Interviewer: The target is the S23 ribosomal protein from Verrucomicrobiota.

Target sequence: MATPQTFEDTEAWKAARVLTQKVYTLCRREPLARDFGLCDQLRRAAVSVMNNLAEGWESIHLAEKKQAYNYARRSCGEVRSMTYVMLDNHFITAPEQLEFLTHCKFTGKLITGLIHSVDRR

Starting minibinder: DDPGETPDERKQRIMSEEREAFYRQGMRILEEFVPLIDRSDDPEEQAAGIARIQAALDPMSALMDELAALQ

Predicted structure:
Amino acid sequence: MATPQTFEDTEAWKAARVLTQKVYTLCRREPLARDFGLCDQLRRAAVSVMNNLAEGWESIHLAEKKQAYNYARRSCGEVRSMTYVMLDNHFITAPEQLEFLTHCKFTGKLITGLIHSVDRR
Amino acid sequence: DDPGETPDERKQRIMSEEREAFYRQGMRILEEFVPLIDRSDDPEEQAAGIARIQAALDPMSALMDELAALQ
Repeated sequence: MATPQTFEDTEAWKAARVLTQKVYTLCRREPLARDFGLCDQLRRAAVSVMNNLAEGWESIHLAEKKQAYNYARRSCGEVRSMTYVMLDNHFITAPEQLEFLTHCKFTGKLITGLIHSVDRR
Repeated sequence: DDPGETPDERKQRIMSEEREAFYRQGMRILEEFVPLIDRSDDPEEQAAGIARIQAALDPMSALMDELAALQ
């Protein structure tokens, strides 16, 4: 595969986009849709992963790139944490939580790969 | 091969591509099997299925970490 030329070509951003779509889909589903506070936090955290990955990619200074990628990783961790809130309040099933949790974990590992690529520069 | 790519850049690209392949394989496993488990009404069958999927995913997660450390 060719070296990514834009943030849209990175696997981390593509994974974050899928994660965001999963969050928005769940937040339209009852009864989770009625928990406006949780849905607001879920949507903000998921979108923040995408936005911080784009910001880091577009940054020309390595320290700023690393910081933005680190914020993306932290936001991905927030979504991961909220999968337990969704499970515990019966908004999702255990198999659904496994899927969401694993997607969050793997997305975070892709972001860590970007951070490490900056450290080698 | 990218002719403007240094040997070090090529190594880092290959390691990154391998991490991405493990990610996609893990997501494919979840996408294929989680709905099958979710259809079960038996909590014991669901728990066993989750454990089997987790056992398949844990080595891939570890390999992603190992490849990141090599970059």

All the structures and binding effects discussed here are predicted, not measured.

In the first round, is binding better after the binder mutation S16R, or not?

Designer: Not. It's predicted to be worse. Ser16, on the binder's first helix, has no steady contact with the target, and with arginine there the binder finds no reliable pose. No lost contact explains that. The starting design remains the parent, the best so far and the one each round builds on.

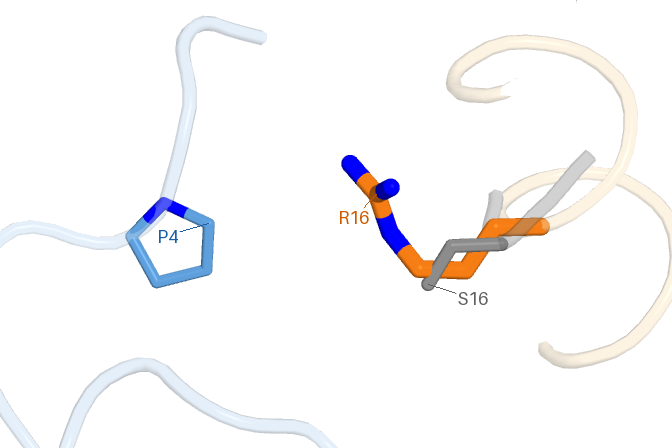
S16R, with the old side chain in gray, the new one in orange and target Pro4 in blue. Throughout, dashed lines are the polar contacts of just the one model drawn; some don't hold up in repeat predictions, and the text doesn't count them.

Interviewer: Is S16R together with A68L predicted to improve on the parent?

Designer: Yes, a large improvement. Ala68, on the binder's second helix, offers only a backbone hydrogen bond to target His116. Leucine keeps it and also reaches target Lys109 and Thr112, while Arg16 just grazes target Thr3 and Pro4. Elsewhere, binder Asp8 gains a salt bridge to target Arg120, and binder Gln71 engages target Gly113 and His116, though binder Met64 leaves target Leu110. Since S16R alone hurts, the gain points to leucine, probably because it covers nonpolar surface that alanine can't reach. Both mutations enter the parent.

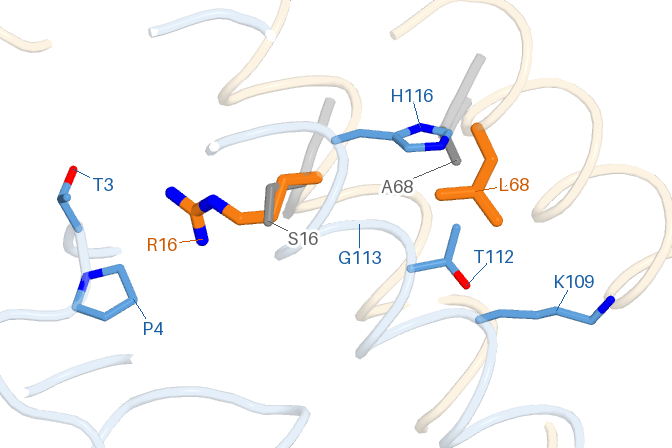
A68L and S16R with target Thr3, Pro4, Lys109, Thr112, Gly113 and His116.

Interviewer: Verdict on Q12M with M27A?

Designer: Strongly detrimental, by prediction. On the first helix, Gln12 rests against target Arg120, and Met27 lies across target Thr102, His103 and Phe106. The variant has no dependable pose. Alanine plausibly leaves a hollow in the middle of the interface, but either mutation could be responsible.

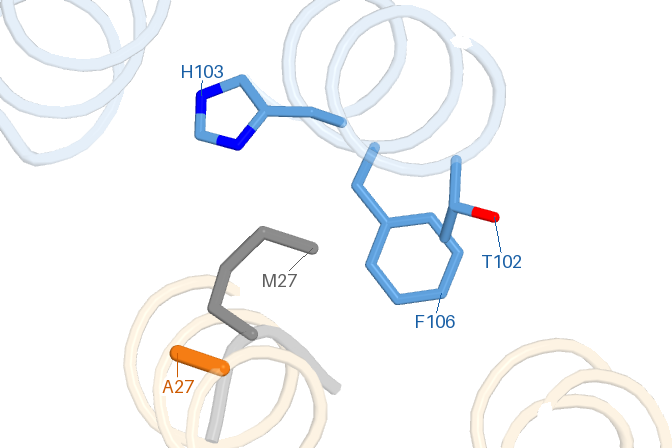
M27A laid onto the parent's pose, with target Thr102, His103 and Phe106.

Interviewer: Is binding better after G26L and Q46I, or not?

Designer: Not. It's predicted to be far worse. Gly26, on the first helix, only brushes target Phe106, and Gln46, on the second, sits against target Pro95. No clear docking emerges afterward. Leucine might crowd the interface, or branched isoleucine might fit poorly by the proline; this round can't separate them.

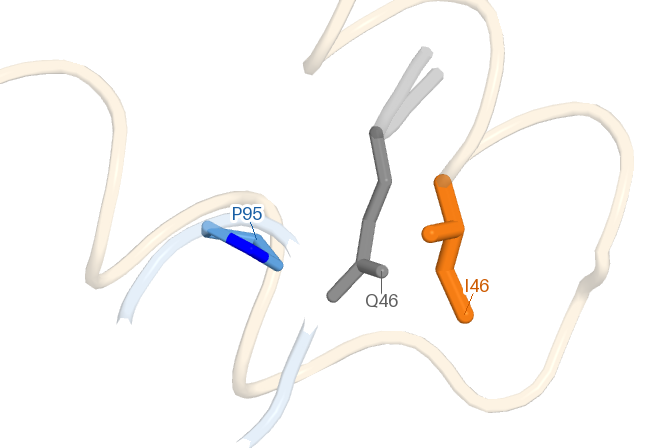
Q46I beside target Pro95.

Interviewer: Would F22A be expected to improve on the parent?

Designer: No, it's a big step backward in the predictions. Phe22, on the first helix, makes only glancing contact with target Phe106, yet the alanine variant has no trustworthy pose. So light a contact doesn't explain so large a drop.

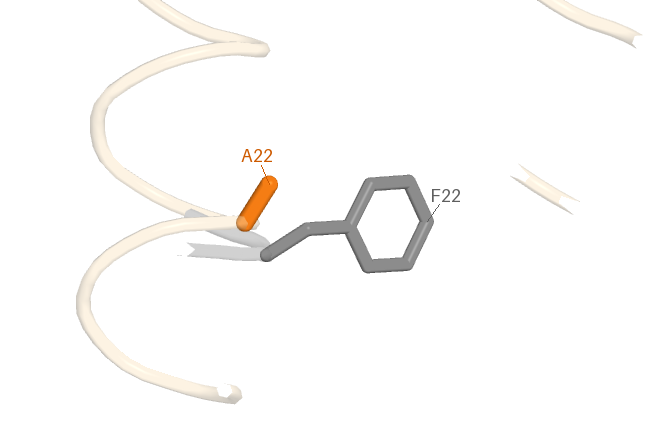
F22A laid onto the parent's pose, with no target residue near enough to draw.

Interviewer: Verdict on R52T?

Designer: Very detrimental, as modelled. Arg52, on the second helix, has no lasting target contact, but with threonine the binder's placement becomes uncertain. The contacts offer no reason, though threonine's weaker preference for helices could matter.

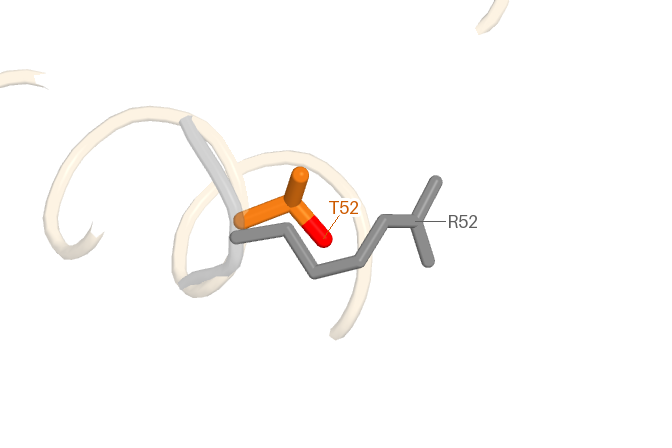
R52T overlaid on the parent's pose, with no target residue in drawing range.

Interviewer: Is binding better after Y23I, or not?

Designer: Not. Predicted binding is much worse. Tyr23, on the first helix, spreads over target Ala15, His103, Phe106 and Leu110. With isoleucine there's no convincing pose. My inference is that a short, branched side chain can't cover this broad, mostly nonpolar patch as the ring does.

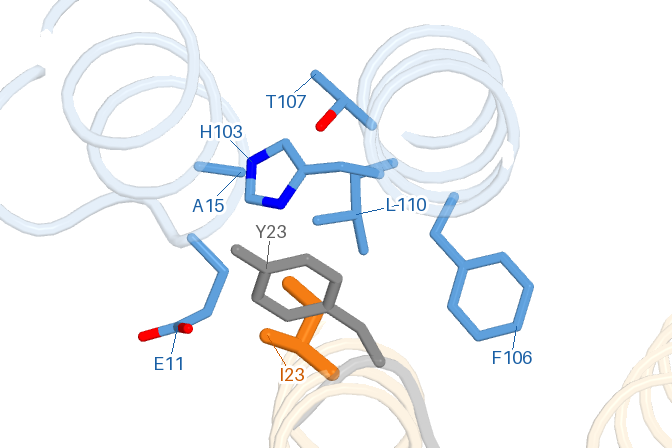
Y23I on the parent's pose, among target Glu11, Ala15, His103, Phe106, Thr107 and Leu110.

Interviewer: Is the E17N variant predicted to be an improvement?

Designer: No, a long step backward. Glu17, on the first helix, lies against target Met1 and hydrogen-bonds to its backbone. The variant can't be placed reliably. Asparagine is shorter and uncharged, so it may fail to hold the target's N-terminus.

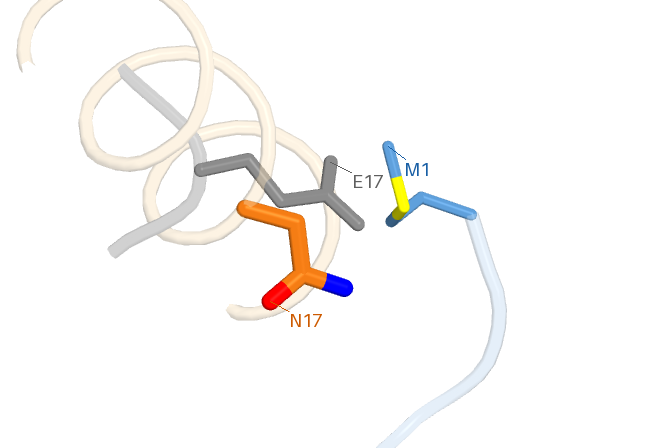
E17N next to target Met1.

Interviewer: Verdict on E20L?

Designer: Sharply detrimental in the predictions. Glu20, on the first helix, touches target Glu11. Removing one of two neighboring acids sounds helpful, but the leucine variant has no well-defined pose. Perhaps this spot needs a polar side chain; the contacts don't settle it.

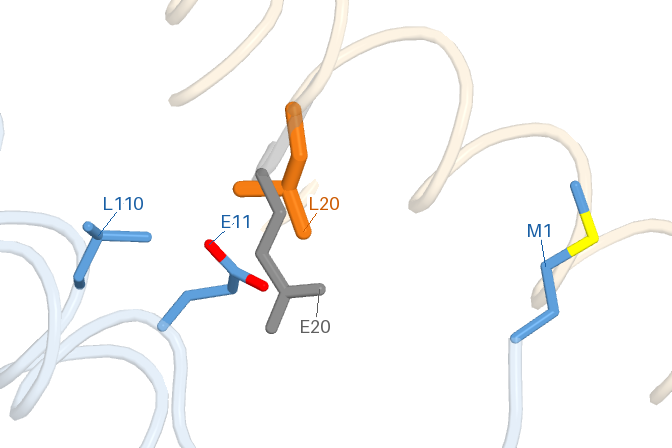
E20L with target Met1, Glu11 and Leu110.

Interviewer: Is binding better after Y23F and M64E, or not?

Designer: Not. It's computed to be far worse, with no dependable docking. Phenylalanine keeps the ring of binder Tyr23 but drops its hydroxyl. Met64, on the second helix, leans on target Phe106 and Lys109. Glutamate could pair with that lysine, but burying a charge beside Phe106 is probably costly. Neither mutation is tested alone, so the blame stays open.

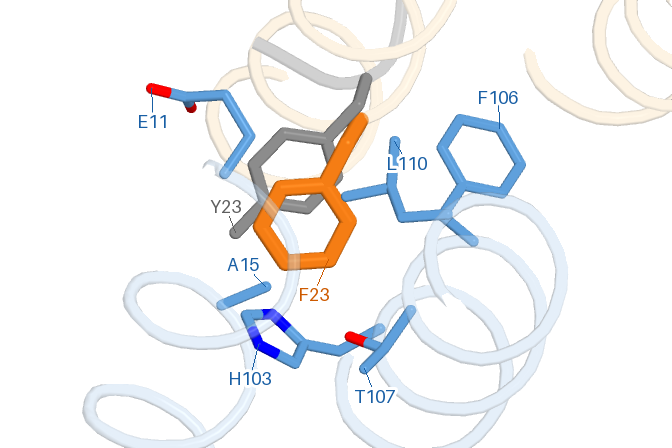
Y23F overlaid on the parent's pose, with target residues including Ala15, His103, Phe106 and Leu110.

Interviewer: Do the predictions put L30R with D38H ahead of the parent?

Designer: No, far behind. On the first helix, Leu30 nestles against target Leu98, Glu99 and Thr102. Binder Asp38 hydrogen-bonds to target Thr93 and touches Pro95, close to the like charge of Glu96. The variant's pose is unresolved. A charge forced into leucine's snug site could explain that, as could a lost hydrogen bond.

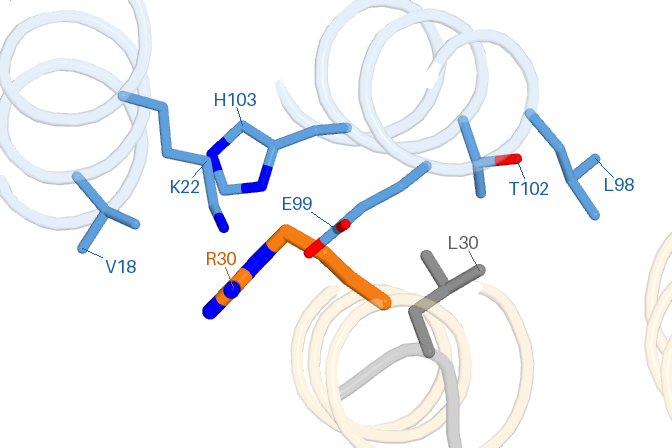
L30R on the parent's pose, with target Val18, Lys22, Leu98, Glu99, Thr102 and His103.

Interviewer: Verdict on M15I?

Designer: Beneficial, by prediction, so it joins S16R and A68L in the parent. Neither methionine nor isoleucine at this first-helix position makes steady contact with the target, so the contacts don't explain the gain. An effect within the binder itself is possible.

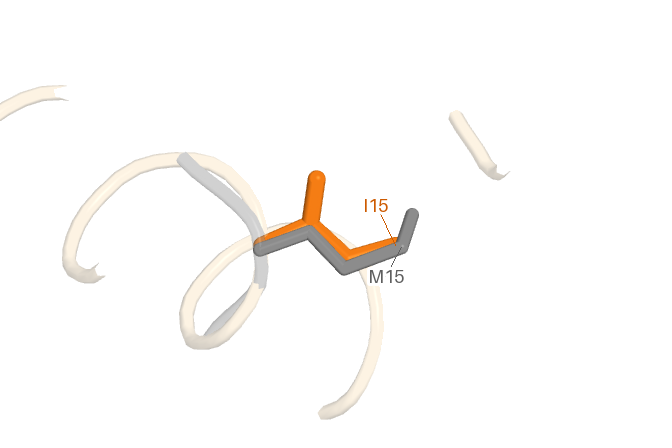
M15I, with no target residue close enough to show.

Interviewer: Is binding better after K11R and D38L, or not?

Designer: Not. It's expected to be far worse, and no reliable pose emerges. Lys11, on the first helix, has no regular target partner. Leucine at binder position 38 would remove the repulsion with target Glu96 but forfeit the hydrogen bond to Thr93. That bond may matter more, although Asp38 is again changed alongside another residue.

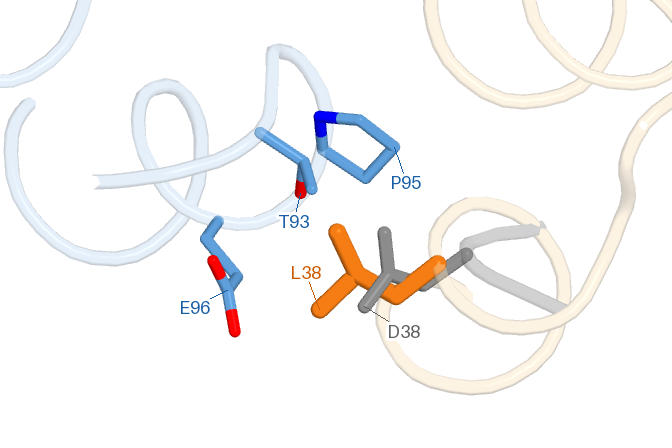
D38L laid onto the parent's pose, with target Thr93, Pro95 and Glu96.

Interviewer: On the current parent, is F22A predicted to be an improvement?

Designer: Yes, an improvement, and it's carried forward. Ala22 skims target Phe106, much as phenylalanine does. Binder Met60 now settles against Phe106, while binder Ser61 loses its hydrogen bond to target Lys109. This mutation fares very badly on the earlier parent, which differs only in lacking M15I. Its effect seems to depend on that background, though the contacts don't show why.

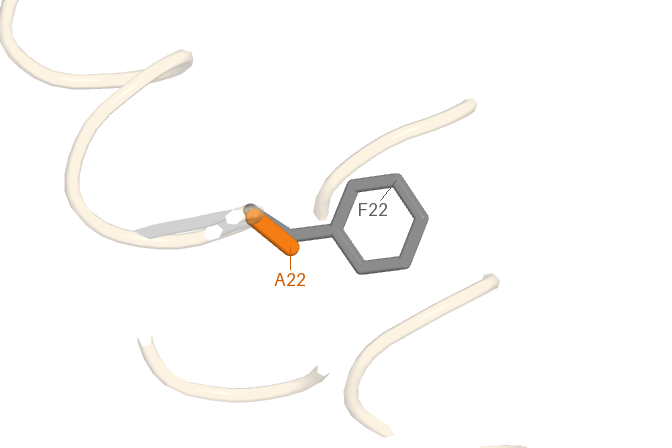
F22A, with no target residue near enough to appear.

Interviewer: Verdict on G26T?

Designer: Detrimental, as computed. Threonine presses against target Phe106, which glycine hardly reaches. Binder Tyr23 and Ile50 also pick up target His103 and Leu98, respectively, but binder Met27 loses Phe106. Bulk here may displace a more useful contact, which would also fit the round containing G26L.

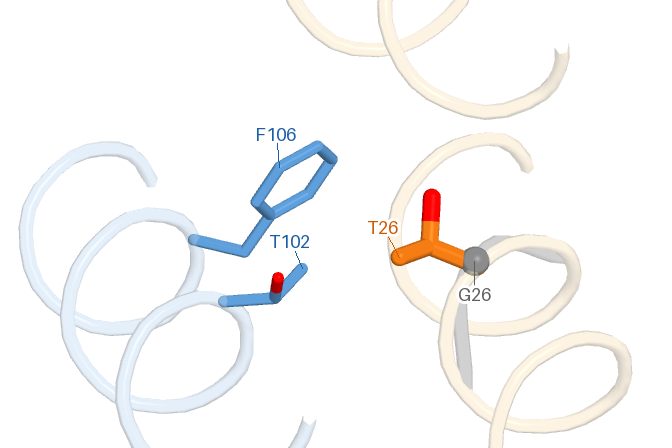
G26T beside target Thr102 and Phe106.

Interviewer: Is binding better after R16K and R19K, or not?

Designer: Not. The prediction is far worse. On the first helix, Arg16 lightly brushes target Met1 through Pro4, and Arg19 grazes target Lys109, Leu110 and Gly113. Lysines keep the charge, yet leave the pose uncertain. Arginine's reach or shape may matter at either site, but such faint contacts explain little.

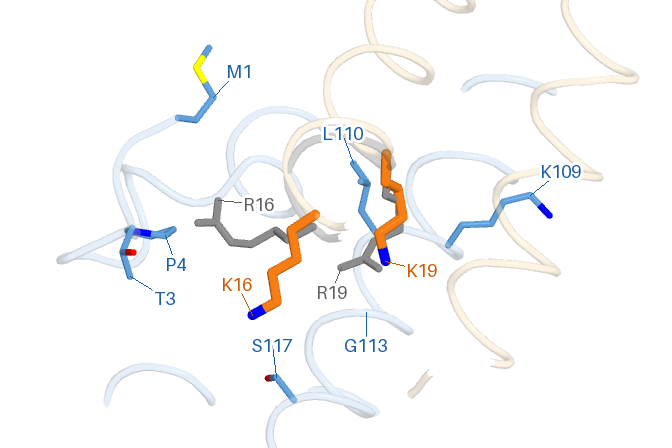
R16K and R19K on the parent's pose, with target Met1, Thr3, Pro4, Lys109, Leu110, Gly113 and Ser117.

Interviewer: Is D8N with R16N predicted to improve on the parent?

Designer: No, a step backward. On the first helix, Asn8 gives up aspartate's salt bridge to target Arg120, and Asn16 loses arginine's light touch on the target's N-terminus. Binder Ile50 gains contact with target Leu98, apparently without compensating. The missing charge pair is a plausible cause, but the two effects aren't separated.

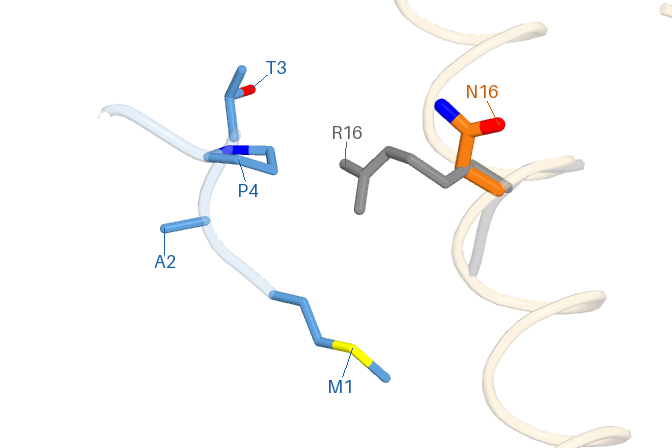
R16N with target Met1, Ala2, Thr3 and Pro4.

Interviewer: Which design ranks best overall?

Designer: The one carrying M15I, S16R, F22A and A68L. It has a well-defined modelled interface and is predicted to bind far better than the start.

Its sequence: DDPGETPDERKQRIIREEREAAYRQGMRILEEFVPLIDRSDDPEEQAAGIARIQAALDPMSALMDELLALQ

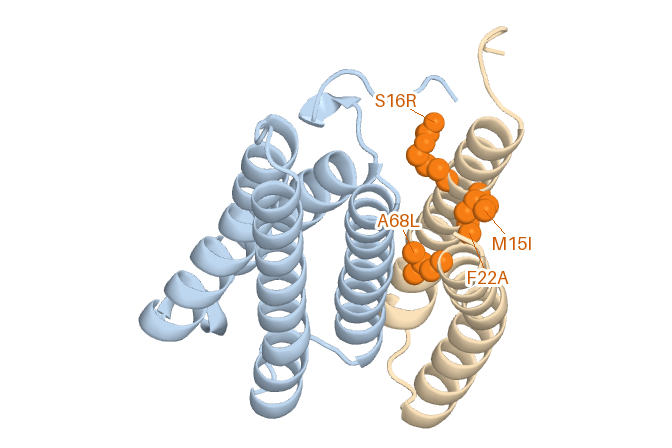
The whole final complex, with the target pale blue, the binder pale orange and side chains that differ from the start as orange spheres.

Interviewer: What does this target want from a binder?

Designer: The predictions favor a nonpolar face along the target's helix from Pro95 to His116. Binder Tyr23 supplies a broad ring by target Phe106, which binder Met27, Met60 and Met64 also surround. Binder Leu30 covers target Thr102, and leucine at binder position 68 extends the packing to target Lys109 and Thr112.

Around that face, they favor keeping the polar anchors: binder Glu17 for the backbone of target Met1 and, less certainly, binder Asp8 for target Arg120 and binder Asp38 for target Thr93.

On the binder, they argue against losing the ring at 23, adding bulk at 26, or placing leucine at 20 or threonine at 52. Paired mutations also warn against shrinking Met27, putting charge at 30 or 64, or swapping both Arg16 and Arg19 for lysine. Positions with little or no target contact count too: alanine at 22 is favored only in the design that already has isoleucine at 15.